Engineer: One residue stands out at this site: a positively charged arginine on a helix, with methionines close by. The target is a hemoglobin-like flavoprotein from Chromatiaceae, and the binder is a nanobody. Both are numbered sequentially along the chains shown.
Target sequence: MTSDDIALVRTSWAQLQPQAEQVGAALYQRMFNDHPELRRLFKGEMDEQAHKLMRMVNRTVDTLDDLTSLNRVIIMMGARHSGYGVEDEDYPKMRNALVATLDTHLGSEFTPETRSAWISVYGELAELMMEGAAS
Starting nanobody: QVQLVESGGGLVQAGGSLRLSCAASGYIDDDWAIGWYRQAPGKERELVAGIYLDDGTTYYADSVKGRFTISRDNAKNTVYLQMNSLKPEDTAVYYCAAGDFDETWRFYWGQGTQVTVSS

Computed backbone of the complex, before any changes:
């Protein structure tokens, strides 16, 4: 990912902060609507899961310019999620739901450049998650 | 507040073994993980192995897979790194870290223990 990608992700994510809870809920609804089989991976209350996801996204976005710190954390998270049953093929499904949710909530602010930046950043993080899973 | 103390480092011949210990004092949340990191001179600190305390999920870097084993003593708040078939490339300061790897990314670090592998 490039410095421009990081800046686009941070700028667009900052615009969503006032509605982070709605974005988290919409992401889960989209994910389960498009890929009902993913429900096997999520246990407990959806509101609590959405809050945890949004805090993790905030932390990840804040850390994008420190790849050493990010690698330390994301690899371990990948190992844990593989233990929950996440498979490599699930990452594109979750990416597509994320991108669609961002498109809906950002509207015209979700430019082709911003979309590409999110896909690039997600792709690098997914590779680290899958490295943890291969352990 | 948590304090971590590494021990078990030393000088060993290539092909030999060492067992590192990471003893934690203070409260350890069951949702935490403990990771072993190493830093060789002129290199960045790298994750070598890790274990989640609630379900025992482990990670090993490719460079140590099959040679290193992470384990825990449930009774003592202690995590071990068994290092077998040691190579000169394993020479580094080894650190343990404990904390929340999933949400807050708050970690406590030990002071490190030196491992030196001679040819």

Analyst: That arginine is the target's Arg80. In the starting pose, the binder's Asp54 (CDR2) and Asp102 (CDR3) both form salt bridges with it, and Tyr52 (CDR2) lies against it. CDR3 also reaches the target's Arg59 and Val73. Everything here, poses and rankings alike, is a model's prediction; no experiment stands behind it.

Engineer: Start with Tyr52Val in CDR2. Tyr52 packs against the target's Met76 and Arg80, and its side chain hydrogen-bonds to Met76's backbone. Does the change make the binder less sticky toward the target?

Analyst: Yes, much less sticky, by prediction, so the starting design remains the running best. The model settles on no reliable pose, so there are no new contacts to read. Valine is smaller and cannot hydrogen-bond through its side chain, which probably matters here.

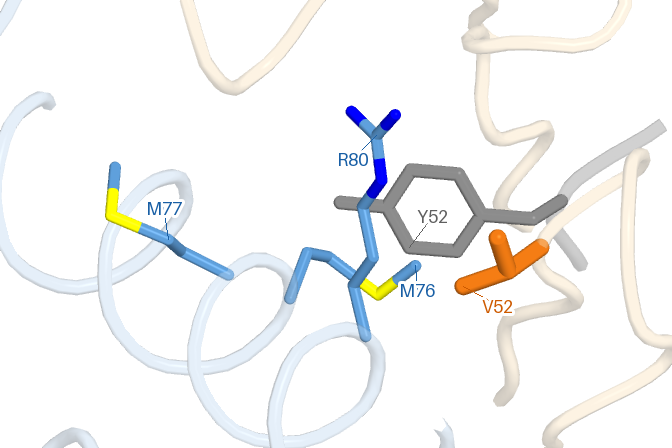
Tyr52Val near the target's Met76, Met77 and Arg80, with the old side chain gray, the new one orange and target residues blue. Here and below, any dashes link polar atoms that lie close in one sampled model; some don't hold up in repeat predictions, and the text doesn't count them.

Engineer: Next is Trp105His in CDR3. Trp105 packs on the target's Arg59, Thr60, Thr63, Leu70, Val73 and Ile74. Should I expect a boost in binding?

Analyst: No, expect a large decline; the starting design stays. No dependable pose emerges for His105. Histidine is smaller and more polar than tryptophan, so it is likely a poorer match for this partly greasy patch.

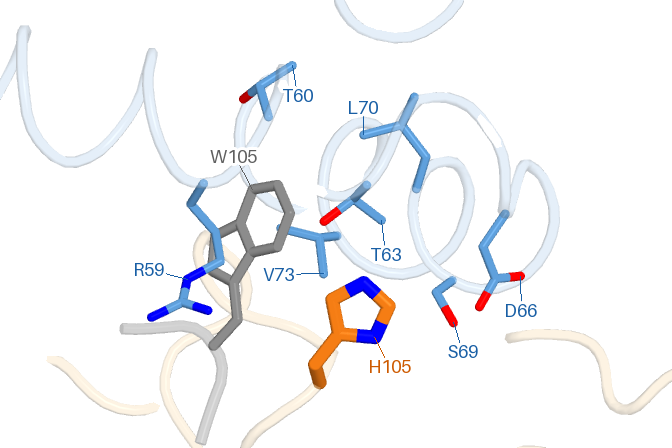
Trp105His, laid onto the earlier design's pose, near the target's Arg59, Thr63, Leu70 and Val73.

Engineer: Now a pair, Tyr59Ile + Phe101Val. Tyr59 (CDR2) packs on the target's Ile75, Gly132 and Ser135; Phe101 (CDR3) packs on Met76. Which is predicted to bind more tightly, the variant or the running best?

Analyst: The running best, by a wide margin. The variant's pose is too uncertain to give contacts. Both changes swap an aromatic ring for a smaller aliphatic side chain, a plausible cause, but the pair can't be separated.

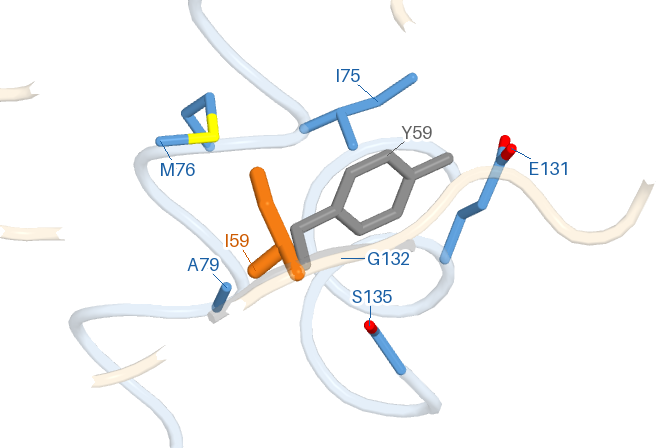
Tyr59Ile, laid onto the earlier design's pose, near the target's Ile75, Met76, Gly132 and Ser135.

Engineer: Four together: Ala33Ile + Tyr52Ile + Asp54Tyr + Glu103Asn. Ala33 (CDR1) only grazes Met76. Tyr52 has the contacts already described, Asp54 forms its salt bridge with Arg80, and Glu103 (CDR3) pairs with the target's Arg55 and packs on Lys52. Is the result less sticky?

Analyst: Yes, far less sticky in the predictions, and the start is still the running best. Again the model offers no trustworthy pose. Two negative charges facing a basic surface disappear, which may contribute, though no single change can be blamed.

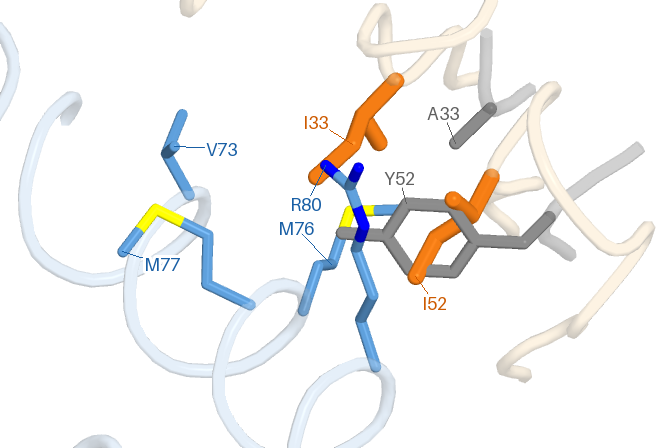
Tyr52Ile and Ala33Ile near the target's Val73, Met76, Met77 and Arg80.

Engineer: Thr57Ile + Phe101Tyr. Thr57 (CDR2) packs on the target's Ala79, and Phe101 on Met76. Should I expect this to boost binding?

Analyst: Yes, a large boost is predicted, and both changes carry forward into a new running best. Ile57 now packs on Arg80, Gly83 and Tyr84, while Tyr101 packs on Val73 and Met76. The binder's Asp55 also gains a hydrogen bond to Tyr84. Isoleucine's larger nonpolar surface likely helps, but the two changes share the credit.

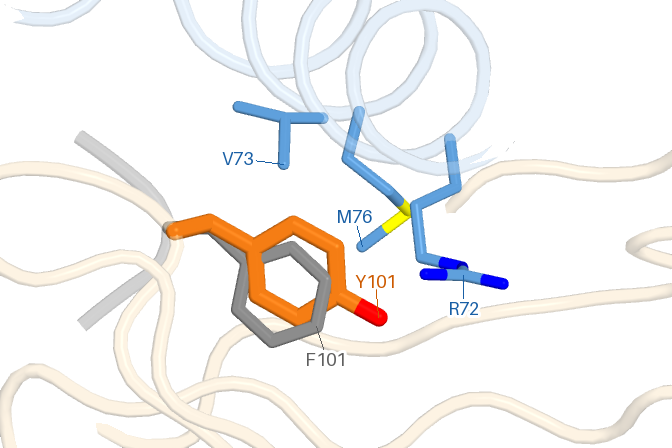
Phe101Tyr near the target's Arg72, Val73 and Met76.

Engineer: From there, Tyr52Leu + Ile57Phe + Trp105Ile + Phe107Asp. Tyr52 and Ile57 hold the contacts just described. Trp105 packs on Arg59, Thr60, Thr63, Leu70 and Val73, and Phe107 (CDR3) on Arg72 and Val73. Which should bind the target more tightly?

Analyst: The running best, by a large predicted margin. The variant yields no pose worth interpreting. Three of the four changes remove an aromatic ring, a likely weakness, but the round doesn't show which one matters most.

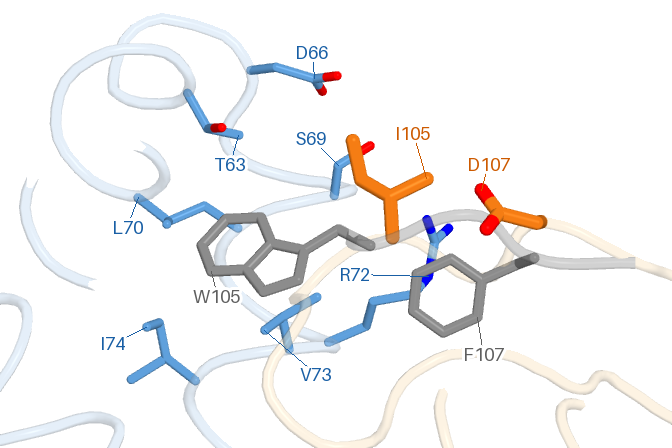
Trp105Ile and Phe107Asp, laid onto the earlier design's pose, near the target's Thr63, Leu70, Arg72 and Val73.

Engineer: A single change, Tyr52Trp. Tyr52 still packs on Met76 and Arg80 and hydrogen-bonds to Met76's backbone. Less sticky?

Analyst: No, stickier, by a plain predicted margin, and Trp52 joins the running best. Its listed contacts are the same as tyrosine's, so they don't explain the gain. Tryptophan's larger aromatic surface is a reasonable guess.

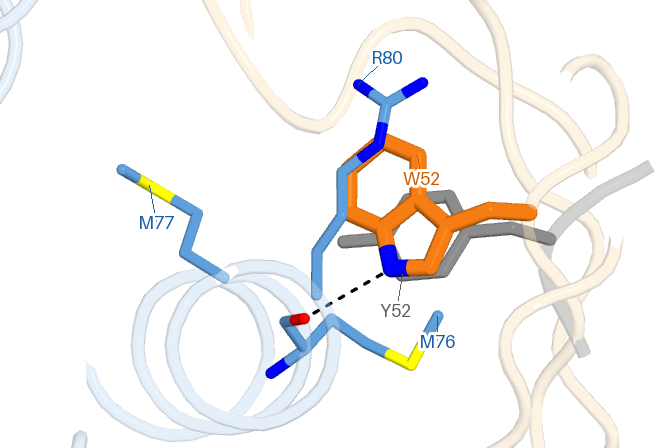
Tyr52Trp near the target's Met76, Met77 and Arg80.

Engineer: Glu103Tyr + Trp105Ile. Glu103 has its salt bridge with Arg55 and a backbone hydrogen bond to Arg59; Trp105 packs on Arg59, Thr60, Thr63, Leu70 and Val73. Is a boost likely?

Analyst: No, a steep decline is expected, and the running best holds. Tyr103 packs on Lys52 without the salt bridge, and Ile105 keeps only Arg59 and Val73. Losing a charge pair and a broad ring both look costly, but they happen together.

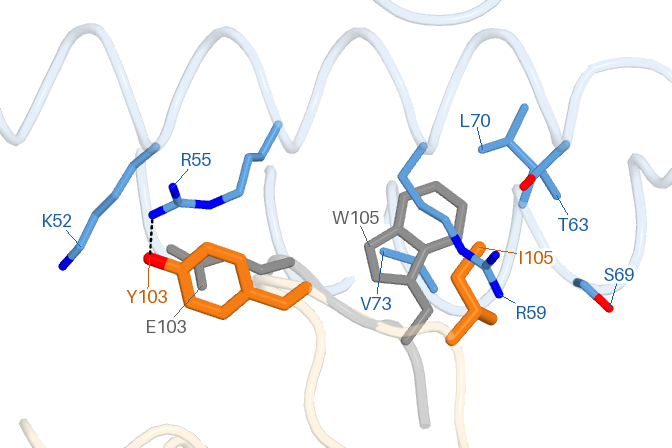
Trp105Ile and Glu103Tyr near the target's Lys52, Arg55, Arg59 and Val73.

Engineer: Trp52Gly, alone. Trp52 packs on Met76 and Arg80 and hydrogen-bonds to Met76's backbone. Which binds more tightly, variant or running best?

Analyst: The running best, and by a lot, according to the model. Gly52 merely brushes Met76 and Arg80. Nearby, Ala33 now packs on Met76, Asp55 packs on Tyr84, and Asp31 (CDR1) makes a backbone hydrogen bond to Arg80, but Tyr60's backbone bond to Ser135 goes. Glycine has no side chain to replace the lost ring, the likeliest reason.

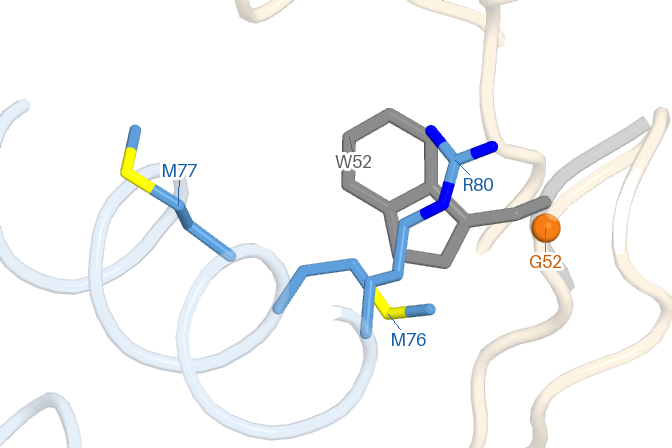
Trp52Gly near the target's Met76, Met77 and Arg80.

Engineer: Trp52Ser + Phe107Thr. Trp52's contacts are unchanged, and Phe107 packs on Val73. Does this make the binder less sticky?

Analyst: Yes, far less sticky by prediction, so nothing carries forward. The pose is unreliable. Both changes put a small polar side chain where an aromatic one sat, which probably suits these nonpolar contacts poorly.

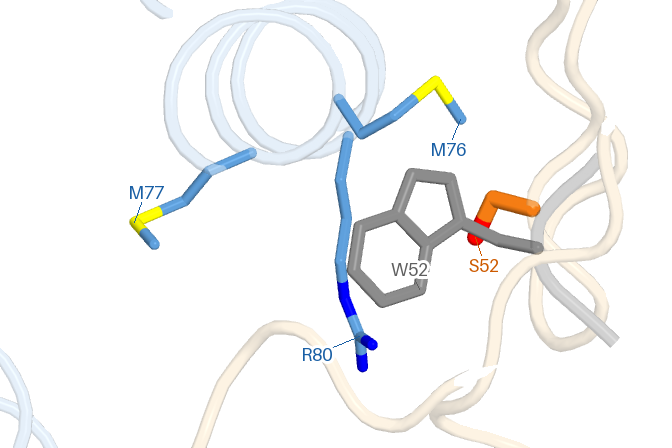
Trp52Ser near the target's Met76, Met77 and Arg80.

Engineer: Asp54Gly + Tyr101Phe + Glu103Tyr + Trp105Ile. In the running best, Asp54 only skims Arg80, and Tyr101 packs on Val73 and Met76. Glu103 and Trp105 are as before. Should I expect a boost?

Analyst: No, a large decline is predicted; the running best stays. Phe101 shifts to Met56 and Met77, Tyr103 packs on Arg59, Ile105 touches Thr63 and Leu70, and Gly54 makes no lasting contact. The lost Glu103–Arg55 charge pair may hurt, but four changes are tangled together.

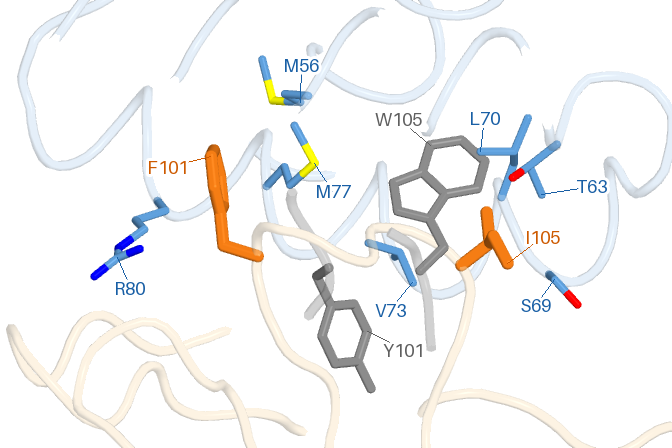
Trp105Ile and Tyr101Phe, with the old binder laid onto the new pose, near the target's Met56, Thr63, Leu70 and Met77.

Engineer: Tyr59Arg + Tyr101Arg + Glu103Gly + Phe107Glu. Tyr59 packs on Ile75, Met76, Gly132 and Ser135; Tyr101 on Val73 and Met76; Phe107 on Val73. Glu103 still pairs with Arg55. Which is the tighter binder on prediction?

Analyst: The running best, by far. No pose for the variant can be relied on. Two added arginines and a lost glutamate make the binder more positive against an arginine-rich site, a probable handicap, though the round isolates nothing.

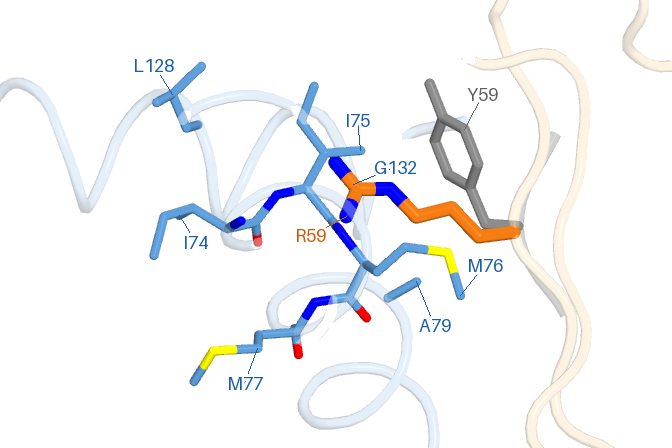
Tyr59Arg, laid onto the earlier design's pose, near the target's Ile75, Met76, Ala79 and Gly132.

Engineer: Asp54Gly + Gly99Asn + Thr104Asn + Trp105Phe. Asp54 skims Arg80, Gly99 (CDR3) has no steady contact, Thr104 (CDR3) grazes Arg59, and Trp105 has its broad packing. Less sticky?

Analyst: No, plainly stickier in the predictions, and all four changes enter the running best. Phe105 packs on Met56, Arg59, Val73 and Met77. Gly54, Asn99 and Asn104 touch the target only lightly. New backbone hydrogen bonds run from Asp30 (CDR1) to Arg80, Arg45 (framework) to Arg72, and Tyr101 to Arg59. Phe105 stays aromatic and nonpolar, which may be why it is tolerated; the gain belongs to the set.

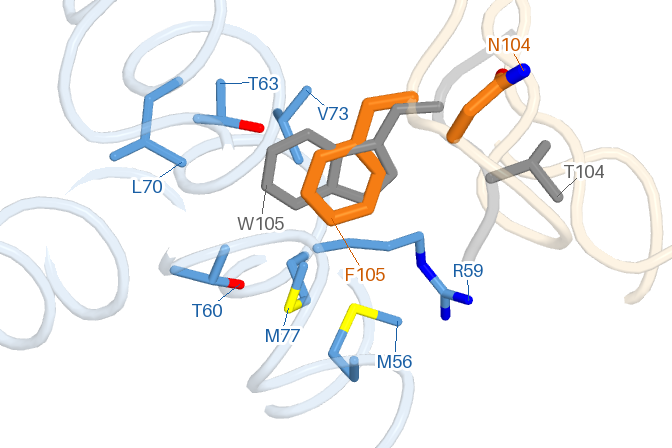
Trp105Phe and Thr104Asn near the target's Met56, Arg59, Val73 and Met77.

Engineer: Tyr101Phe + Glu103Tyr. Tyr101 packs on Val73 and Met77, its side chain hydrogen-bonds to Val73's backbone, and its own backbone bonds to Arg59. Glu103 now only grazes Arg59. Is a boost likely?

Analyst: No, expect a plain decline, and the running best stands. Phe101 keeps the backbone bond and packs on Val73, Met76 and Met77, but phenylalanine lacks the hydroxyl, so the side-chain hydrogen bond is gone. That is the likelier cause, though Tyr103, which also just grazes Arg59, can't be cleared.

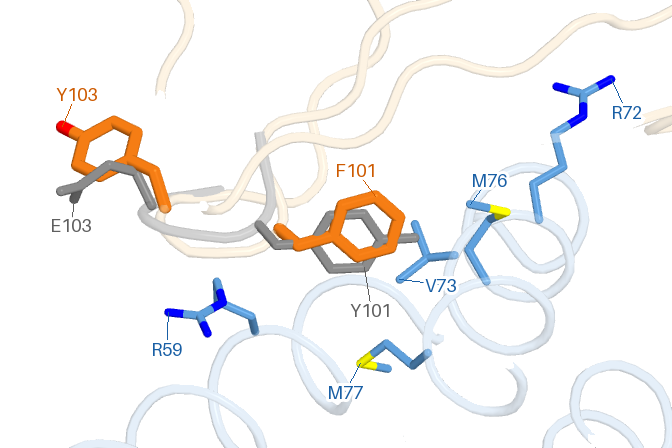
Tyr101Phe and Glu103Tyr near the target's Arg59, Val73, Met76 and Met77.

Engineer: Gly50Leu, a single CDR2 change. Gly50 barely meets Met76. Variant or running best: which binds more tightly?

Analyst: The running best, with a large predicted gap. The model finds no convincing pose for Leu50. Leucine is much bulkier than glycine, so crowding is the natural inference.

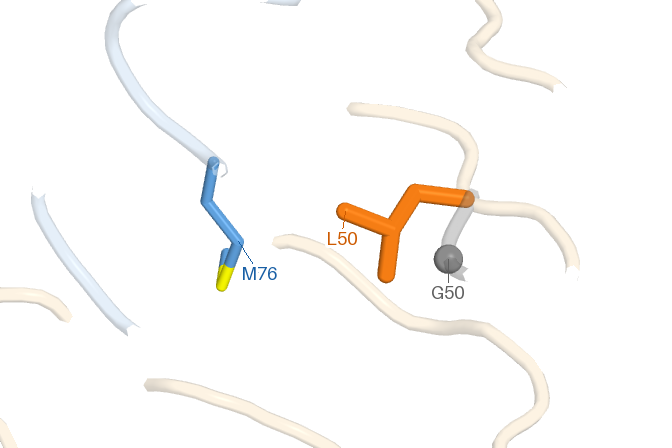
Gly50Leu near the target's Met76.

Engineer: Trp52Ile + Glu103Asn. Trp52 packs on Met76 and Arg80 and hydrogen-bonds to Met76's backbone; Glu103 grazes Arg59. Less sticky?

Analyst: Yes, much less sticky, the model says, so the running best is unchanged. Ile52 still packs on Met76 and Arg80 but can't make the side-chain hydrogen bond. Asn103 gains a backbone bond to Arg59, while Asp55 loses a salt bridge with Arg80. The missing ring and hydrogen bond are likely factors.

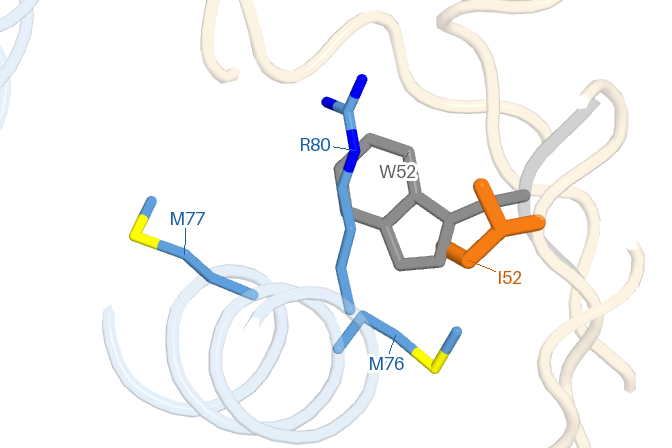
Trp52Ile near the target's Met76, Met77 and Arg80.

Engineer: Gly54Leu + Ile57Val + Glu103Tyr + Phe105Thr. Gly54 skims Arg80, Ile57 packs on Arg80, Gly83 and Tyr84, Glu103 grazes Arg59, and Phe105 packs on Met56, Arg59, Val73 and Met77. Should I expect a boost?

Analyst: No, expect a sharp decline; the running best stays. Thr105 has no steady contact, and Val57 reaches Ala79 and Arg80 but not Gly83 or Tyr84. Small, polar threonine is probably a poor stand-in for phenylalanine, though the other changes may add to the loss.

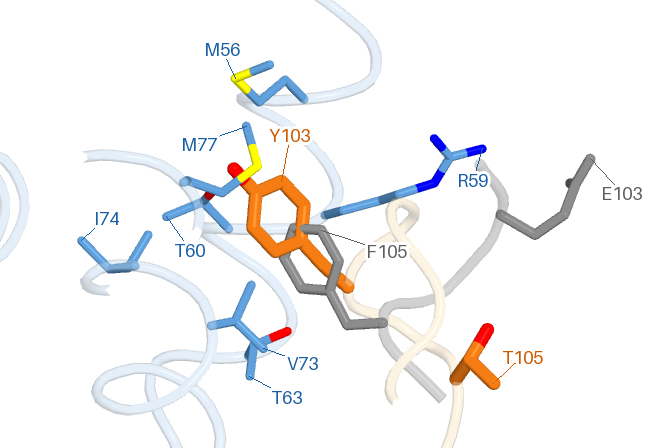
Phe105Thr and Glu103Tyr near the target's Met56, Arg59, Val73 and Met77.

Engineer: Finally, Ile57Val + Tyr101Phe + Glu103Tyr + Asn104Ser. The first three residues keep the contacts already given, and Asn104 grazes Arg59. Which is predicted to bind more tightly?

Analyst: The running best, by a large margin. Phe101 again lacks the side-chain hydrogen bond, Val57 again misses Gly83 and Tyr84, and Asp55 loses its bond to Tyr84. Tyr101Phe + Glu103Tyr alone brought a smaller predicted loss, so valine's shorter side chain may add to the damage, as may Ser104.

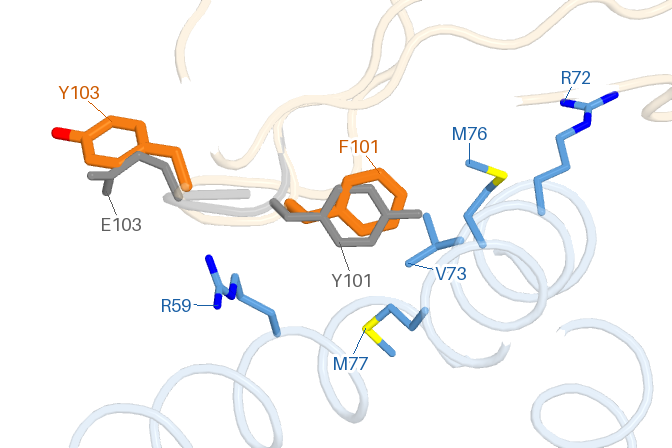
Tyr101Phe and Glu103Tyr near the target's Arg59, Val73, Met76 and Met77.

Engineer: So which design ends up best?

Analyst: The one carrying Tyr52Trp, Asp54Gly, Thr57Ile, Gly99Asn, Phe101Tyr, Thr104Asn and Trp105Phe, predicted to bind far better than the start.
Final design: QVQLVESGGGLVQAGGSLRLSCAASGYIDDDWAIGWYRQAPGKERELVAGIWLGDGITYYADSVKGRFTISRDNAKNTVYLQMNSLKPEDTAVYYCAANDYDENFRFYWGQGTQVTVSS

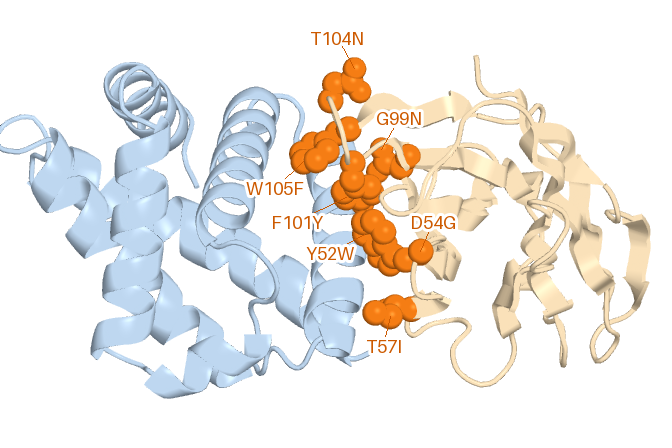
The whole final complex, target pale blue and binder pale orange, with side chains that differ from the start shown as orange spheres.

Engineer: What does this target want from a binder?

Analyst: The predictions favor a large aromatic at 52, against Met76 and Arg80: tryptophan over tyrosine, with valine and glycine each failing alone. Position 105 favors a nonpolar aromatic. Tryptophan and phenylalanine both appear in running bests, histidine fails alone, and isoleucine and threonine appear only in losing sets. Gly50 should stay small.

Other lessons are less certain because changes came together. Tyrosine looks best at 101, where it can both pack and hydrogen-bond, and isoleucine at 57, reaching Tyr84. Keeping Tyr59 and Phe107 aromatic looks prudent, since every set replacing them loses. Sets replacing Glu103 lose too, but its own role is never isolated.

For Arg80, acidic residues make sense: in the final pose Asp31 and Asp55 both form salt bridges with it. Asp54 seems dispensable once Trp52 is in place, since glycine there belongs to a winning set. What to avoid, on these predictions, is shrinking the aromatics at 52 and 105, adding bulk at 50, or bringing more positive charge to a surface already rich in arginine.